# Point substitutions in a 65-residue minibinder against a DUF3617 family protein

The target was a DUF3617 family protein from Rhodanobacteraceae, possibly a single domain of it.

Target sequence: MVRTTLAVLLLTASASAFAADTPANRYVDATDWPASEAGMDRFFEAEARLNVGFDKVCGDTFCEGDYSNLRPMQLRCSVDSTKGTLKQCLWTFAGSHASVNPKSGAVQVTAKTFKCKLLLAKDTPIEKFYELTSGEDPLHAKLPMANVSVYDGLPGCLN

Starting design, the first baseline: SKEEERAIILAIIYLYENNEEFRKFLHRNSEAMEKIIHIFLGDKDEETLAELAEEIAEEFLKELQ

Folding the sequences together gives this model.
Amino acid sequence: MVRTTLAVLLLTASASAFAADTPANRYVDATDWPASEAGMDRFFEAEARLNVGFDKVCGDTFCEGDYSNLRPMQLRCSVDSTKGTLKQCLWTFAGSHASVNPKSGAVQVTAKTFKCKLLLAKDTPIEKFYELTSGEDPLHAKLPMANVSVYDGLPGCLN
Amino acid sequence: SKEEERAIILAIIYLYENNEEFRKFLHRNSEAMEKIIHIFLGDKDEETLAELAEEIAEEFLKELQ
């Protein structure tokens, strides 16, 4: 079976819109909303834009302290599939710090993960979240229906 | 060998930082994502981190086929 022939057949066969029957689960991962590659690609682009935003501020803020190698590892959001709204987003960071134990002389490594909730308003439409993350300053722009940004949730979590 | 252990760890870090298909894989495989976090944190000995890196690589290569 030739891959090019199979690819053409798949493209022609996908003209049917799914009658969007209800998924089996009410809450789904944002990468599966919609359950096509488009949902995953949109979410990864949003995550990438937030990561770039964090990288721009880290050196002057969160990375000046003991965790100078602090970095975002993964964003994960749940979607209420019946409404198309975000239920919760959790942004995981990791960092480590080496120090000398003043009594023993041992070099110690302290490693830590940080799980930061985004300060989402109830029933934040995922489309509005993607509009925010596709804008010029996704980290500092105000979240939909809210007076706070993604950045505003970080100092209390990453301190 | 220690060189081989370091090479697989560095290869996984490179994929994590630079490869979109690898990031898609990590989103589908939360166990692999947790192993990546251990590799970044360096909270295990190098031999253990290399074993985690090998496990990630084997699973990723299976998904490419």
């Amino acid at each position: 079976m030739v891959r090019t022939t199979l690819a053409v057949l798949l493209l022609t066969a996908s003209a049917s819109a799914f009658a969007a029957d209800t998924p089996a689960n009410r809450y789904v991962d944002a990468t599966d909303w919609p359950a096509s590659e488009a949902g995953m690609d949109r979410f990864f682009e949003a995550e990438a834009r937030l990561n770039v935003g964090f990288d721009k501020v880290c050196g002057d803020t969160f990375c000046e302290g003991d965790y100078s190698n602090l970095r975002p590892m993964q964003l994960r959001c749940s979607v209420d599939s019946t409404k198309g709204t975000l239920k919760q987003c959790l942004w995981t960071f990791a960092g480590s710090h080496a120090s000398v134990n003043p009594k023993s002389g041992a070099v110690q490594v302290t490693a830590k993960t940080f799980k930061c909730k985004l300060l989402l308003a109830k029933d934040t439409p995922i489309e509005k979240f993607y509009e925010l993350t596709s804008g010029e300053d996704p980290l500092h722009a105000k979240l939909p229906m809210a007076n706070v940004s993604v950045y505003d949730g970080l100092p209390g979590c990453l301190n | 060998s220690k060189e081989e252990e370091r090479a697989i760890i560095l290869a996984i870090i490179y994929l994590y930082e630079n490869n979109e298909e690898f990031r898609k894989f990590l989103h589908r495989n939360s166990e692999a994502m947790e192993k990546i976090i251990h590799i970044f944190l360096g909270d295990k000995d190098e031999e253990t981190l290399a074993e985690l890196a090998e496990e990630i690589a084997e699973e990723f290569l299976k998904e490419l086929q």

All structures and binding effects described here were computed, not measured, and would have to be confirmed by experiment.

## 1. M33N

The first mutant carried M33N, a substitution in helix 3 of the binder. It was predicted to destabilize the complex, and the baseline was retained. In the baseline, M33 lay against M73 and Q74, two residues on a strand of the target. With N33 the modelling did not settle on a trustworthy placement, so no replacement contacts could be read. The likely reason is that asparagine is shorter and more polar than methionine and offers less nonpolar surface to M73.

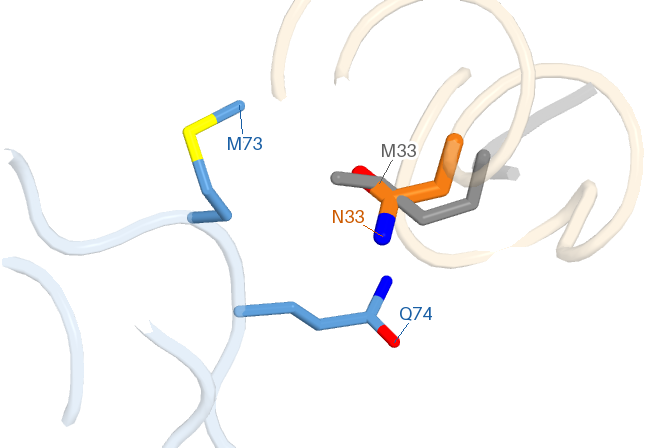
Close-up of M33N with target residues M73 and Q74; the old side chain is gray, the new one orange and the target's residues blue. In every panel, a dashed line is a polar contact in that particular model; the description keeps to bonds found in a majority of the models.

## 2. L41E

L41E replaced a leucine further along helix 3 with glutamate. The predicted effect was strongly negative, and the baseline did not change. L41 had rested on A94, G95 and A111, a patch of small residues on the target's strands. The mutant gave no reliable modelled interface, so the fate of those contacts is unknown. A probable cause is that a negative charge gains little from a surface made of alanine and glycine, whereas leucine suits it.

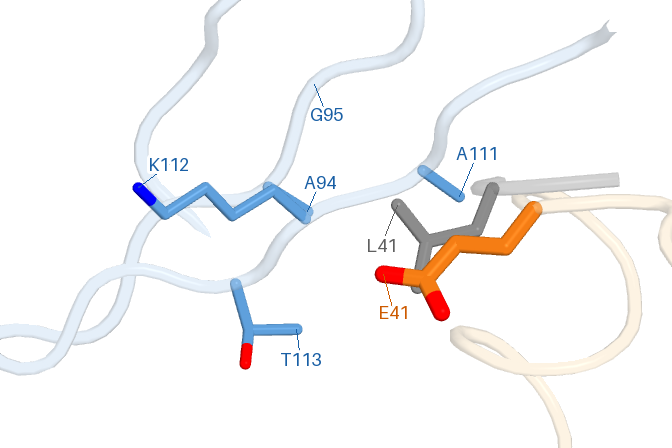
Close-up of L41E, laid onto the earlier design's pose, with target residues A94, G95, A111, K112 and T113.

## 3. Y16F

In Y16F, a tyrosine in helix 1 of the binder lost its hydroxyl group. The substitution was predicted to stabilize the complex, and F16 was carried into the new baseline. Y16 had made a hydrogen bond to the backbone of the target's M73; F16 packed against M73 instead. The binder also shifted in the model, and its R23 gained a salt bridge with E47 on a target helix. The aromatic ring appears to be worth more beside M73 than the hydroxyl was, although the shift means that the new salt bridge may have contributed as well.

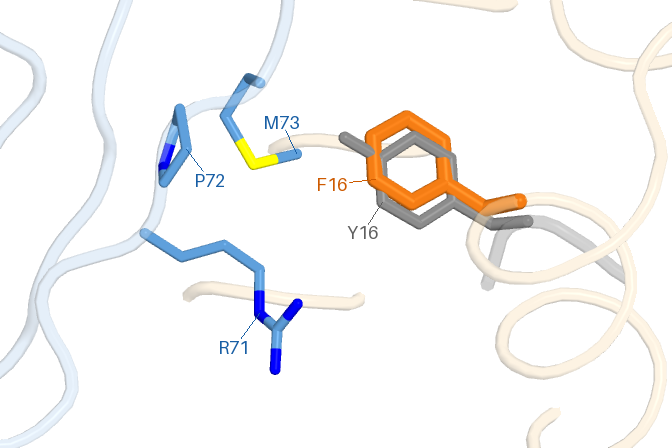
Close-up of Y16F with target residues R71, P72 and M73.

## 4. L41Q

Position 41 was changed again, this time to the uncharged but polar glutamine. For the L41Q mutant, the modelled interaction became much weaker, and the baseline stayed as it was. Leucine's packing on A94, G95 and A111 was the contact at stake, but the model of the mutant was too uncertain to show what Q41 did in its place. Removing the charge of glutamate was therefore not enough to make a polar side chain acceptable here in this baseline. Loss of nonpolar contact is a plausible explanation.

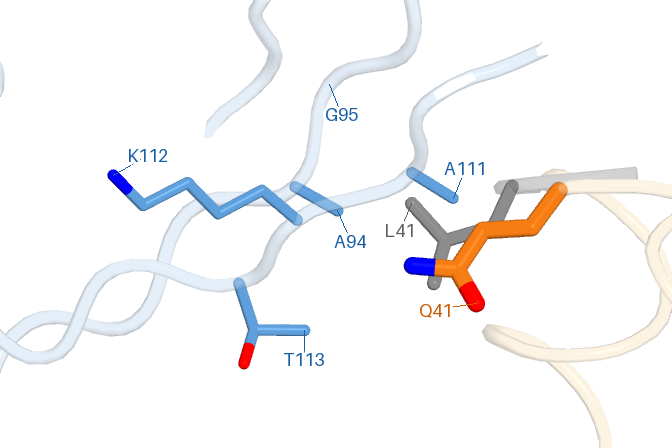
Close-up of L41Q, laid onto the earlier design's pose, with target residues A94, G95, A111, K112 and T113.

## 5. F40Y

F40Y added a hydroxyl group to the phenylalanine next to position 41. It was predicted to be harmless, with binding about equal to that of the baseline, which was kept. Y40 packed on the target's R71 and M73 just as F40 had. The pose moved, however, and two contacts elsewhere disappeared: the salt bridge between the binder's R23 and the target's E47, and the packing of the binder's H27 on R76. The preserved aromatic ring probably accounts for the tolerance at this site.

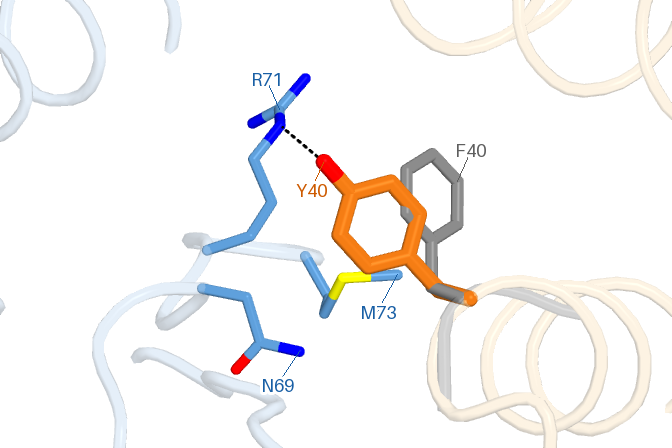
Close-up of F40Y, with the old binder laid onto the new pose and target residues N69, R71 and M73.

## 6. L41Y

The next mutant placed a tyrosine at position 41. L41Y was predicted to be harmful, and it was not adopted. On local contacts alone this is surprising: Y41 still packed on A94, G95 and A111, and its side chain added a hydrogen bond to the backbone of A94. But the binder shifted in the model, and the salt bridge between R23 and the target's E47 was lost. Tyrosine is much larger than leucine, so it may have fitted this site only by displacing the rest of the binder.

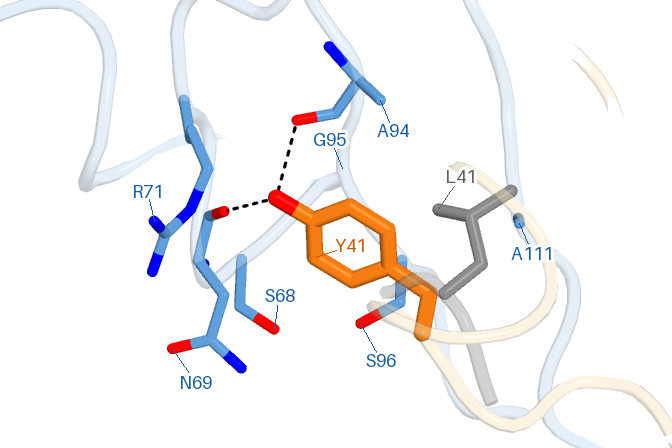
Close-up of L41Y, with the old binder laid onto the new pose and target residues S68, N69, R71, A94, G95, S96 and A111.

## 7. F40Y + L41Q

Two substitutions already seen singly were then combined, F40Y + L41Q. Together they were predicted to stabilize the complex, and both entered the baseline. Y40 held its packing on R71 and M73. Q41, now confidently placed, packed on A94 and A111, while its side chain formed hydrogen bonds with T113 and with the backbone of K112; its own backbone formed another with S96. Elsewhere, the binder's F16 reached R71 and its D43 reached A111, at the cost of the salt bridge between R23 and E47.

In the same baseline, F40Y alone had made almost no difference and L41Q alone had been strongly unfavorable. The gain therefore belongs to the pair. The polar groups around A94 and A111 can evidently satisfy a glutamine in the model, but the contacts do not show why this required Y40.

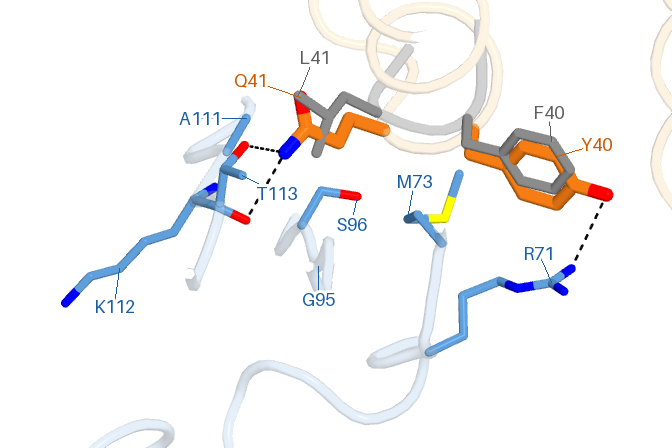
Close-up of L41Q and F40Y with target residues R71, M73, G95, S96, A111, K112 and T113.

## 8. E20R

E20R reversed the charge of a residue in helix 2 of the binder. The modelled interaction got stronger, and R20 joined the baseline. E20 had sat near D41 on a target helix, negative facing negative. R20 instead formed salt bridges with D41 and E37 and packed on M40 and D41. Nearby contacts rearranged: the binder's K24 exchanged a salt bridge with D41 for one with D32, R23 packed on F44, and a hydrogen bond from H27 to R76 was lost. Exchanging repulsion for attraction on this acidic face of the target is the simplest explanation.

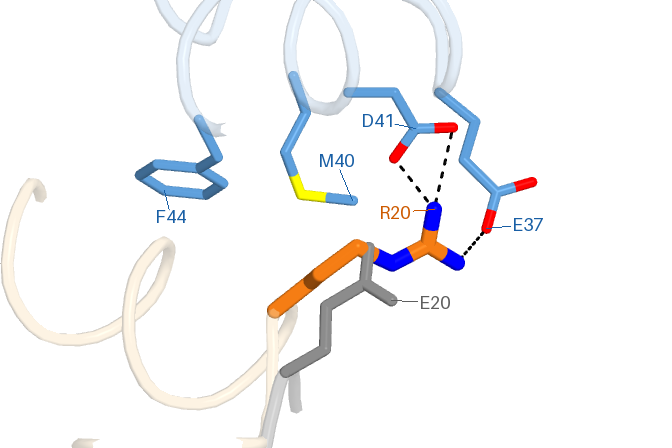
Close-up of E20R with target residues E37, M40, D41 and F44.

## 9. D43A

D43A shortened a charged side chain to a methyl group in the loop after helix 3. The predicted effect was positive, and A43 became part of the baseline. D43 had packed on the target's A111, whereas A43 packed on V109, a neighboring strand residue. In helix 2 of the binder, R20 gained a salt bridge with E45, and R23 gained one with E47 as well as a hydrogen bond to the backbone of M73. A small nonpolar side chain probably suits V109 better than a charged one would, though the changes in helix 2 may account for part of the effect.

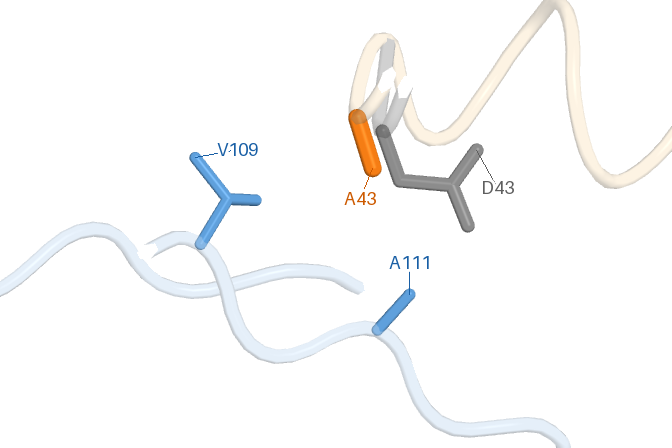
Close-up of D43A, with the old binder laid onto the new pose and target residues V109 and A111.

## 10. F60Y

F60Y was made in helix 4 of the binder. It was predicted to be neutral, and the baseline was left alone. Neither F60 nor Y60 kept a lasting contact with the target. With the aromatic ring preserved and only a hydroxyl added, a small effect is unsurprising.

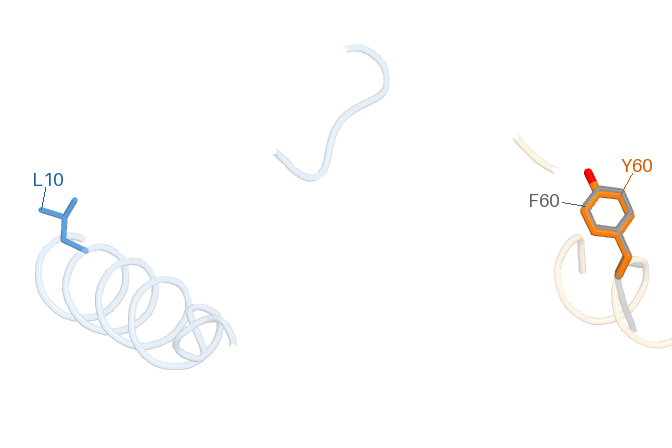
Close-up of F60Y with target residue L10.

## 11. A50G

Also in helix 4, A50G removed a single methyl group. The modelled interaction was essentially unchanged, and A50 was kept. No steady contact with the target existed at this position before or after the substitution, which is consistent with the result.

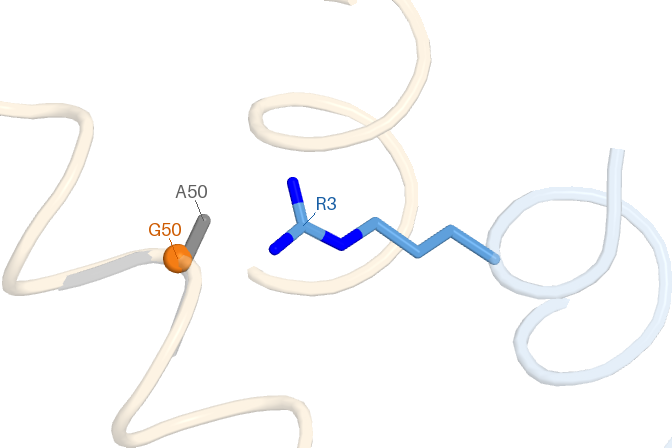
Close-up of A50G with target residue R3.

## 12. S1G + E5D

This mutant combined S1G, at the binder's first residue, with E5D in helix 1. The pair was predicted to be harmless but brought no benefit, so neither substitution was adopted. Neither position held a steady contact with the target in either form. Both changes were also mild, with E5D conserving the negative charge.

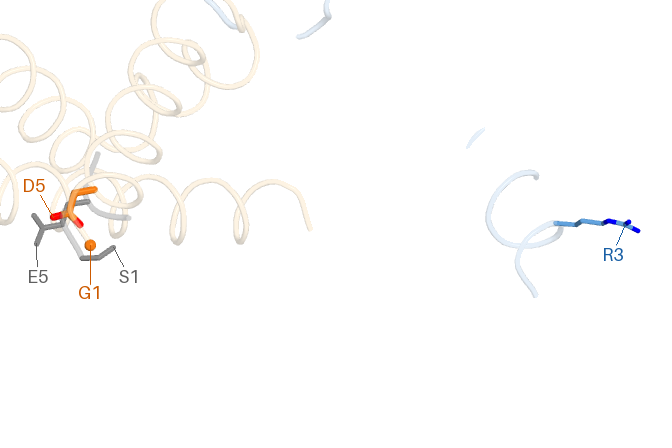
Close-up of E5D and S1G with target residue R3.

## 13. L52K + E55Q

Two helix 4 residues changed together in L52K + E55Q. The mutant was predicted to destabilize the complex, and the baseline stood. Neither position touched the target steadily before or after, yet the packing of the binder's A43 on V109 was lost. The effect must therefore have been indirect. Placing a charge where leucine had been may have disturbed the binder's own packing, but the two substitutions were not tested separately.

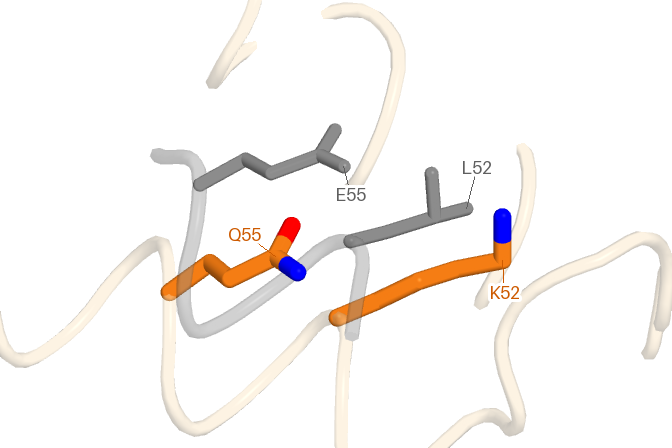
Close-up of L52K and E55Q, with no target residue close enough to be drawn.

## 14. E59A

E59A removed a negative charge from helix 4. It was predicted to have next to no effect, and E59 remained in the baseline. The position had no steady contact with the target in either form, so there was little at the interface to lose.

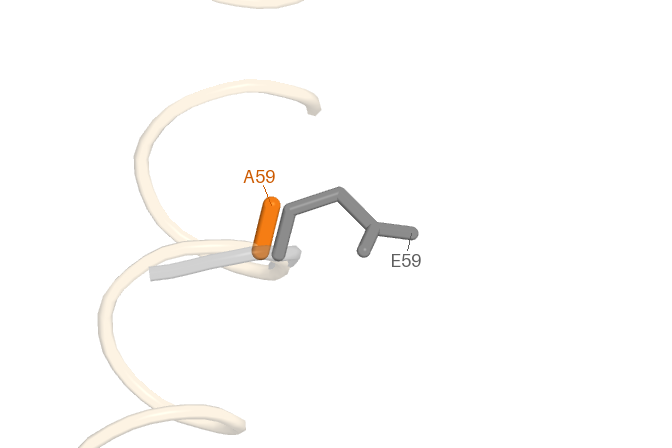
Close-up of E59A, with no target residue close enough to be drawn.

## 15. I13K

In helix 1, I13K replaced a nonpolar residue with a charged one. The substitution was predicted to be harmful, and the baseline was unchanged. I13 did not contact the target steadily, and nor did K13, but the damage appeared in helix 2. There R20 exchanged its salt bridge with E45 for one with E37, while R23 lost both its salt bridge with E47 and its hydrogen bond to the backbone of M73. I13 may help hold the binder's helices together, a role for which lysine is poorly suited.

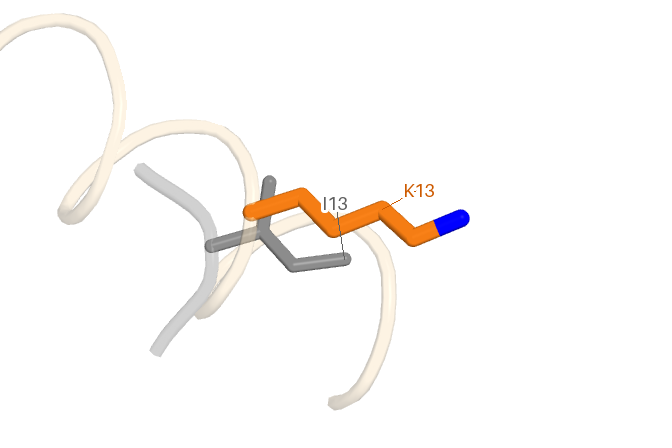
Close-up of I13K, with no target residue close enough to be drawn.

## 16. R23Q + E54I

R23Q in helix 2 was paired with E54I in helix 4. The modelled interaction got weaker, and neither substitution was kept. R23 had packed on F44, bridged to E47 and hydrogen-bonded to the backbone of M73; Q23 retained only a marginal contact with F44. Residue 54 had no steady target contact in either form. Around them, R20 lost its salt bridge with E45, and K24 exchanged its contacts with T31 and D32 for a salt bridge with E37. Glutamine has no charge to offer E47, which probably mattered, but a contribution from E54I cannot be excluded.

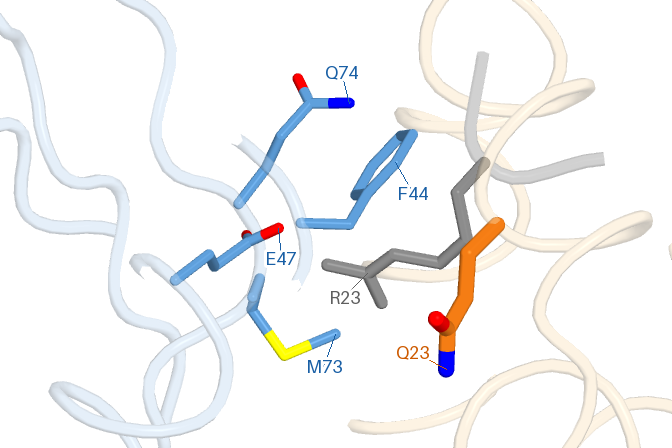
Close-up of R23Q with target residues F44, E47, M73 and Q74.

## 17. E34Q

E34Q neutralized a glutamate in helix 3. It was predicted to destabilize the complex, and E34 was retained. E34 had formed a salt bridge with K115 on a target strand, whereas Q34 made no steady contact. The binder's R23 also lost its hydrogen bond to the backbone of M73, and K24 exchanged its packing on F44 for a hydrogen bond with T31. Loss of the charge opposite K115 is the most direct explanation.

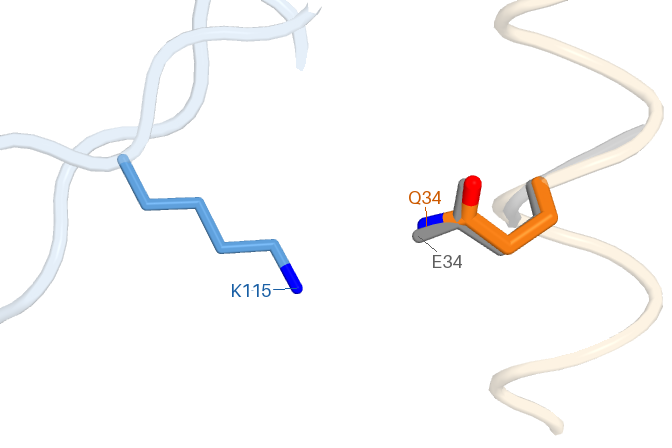
Close-up of E34Q with target residue K115.

## Final design

The best design was the baseline reached with D43A. It combined Y16F + E20R + F40Y + L41Q + D43A, and its predicted binding was far stronger than that of the starting design.

Final sequence: SKEEERAIILAIIYLFENNREFRKFLHRNSEAMEKIIHIYQGAKDEETLAELAEEIAEEFLKELQ

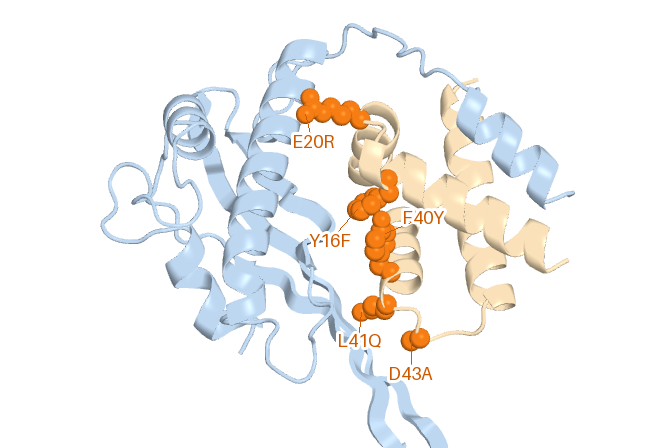
The whole final complex, with the target in pale blue, the binder in pale orange and the side chains that differ from the start as orange spheres.

## What this target wants from a binder

The predictions favored a binder that presents helices 2 and 3, with support from helix 1, to a surface that is part acidic and part nonpolar. Against the target's acidic helices, positive side chains were favored in helix 2. R20 faced D41 and E45, R23 faced E47, and K24 faced D32. Glutamate at position 20 was the poorer choice, and losing the charge at position 23 coincided with weaker predicted binding, although E54I changed at the same time. The reverse applied at position 34, where a negative charge was favored opposite K115.

Around M73, the predictions favored nonpolar and aromatic side chains: F16, M33 and an aromatic residue at position 40. Asparagine at position 33 was unfavorable. I37 also packed on M73, E17 bridged to R71, and H27 contacted D29, T31, F44 and R76, but these three positions were never varied, so their importance is only inferred from the model.

Position 41, facing A94 and A111, depended most on context. Leucine served in the earlier baselines, glutamate and tyrosine were unfavorable there, and glutamine was favored only together with Y40. Beside V109, the small, uncharged A43 was preferred to aspartate.

Positions away from the interface still mattered. Mild changes at several of them were tolerated, but I13K was unfavorable, as was L52K combined with E55Q. The predictions therefore advise against placing charges at nonpolar positions in the binder, even where these do not touch the target.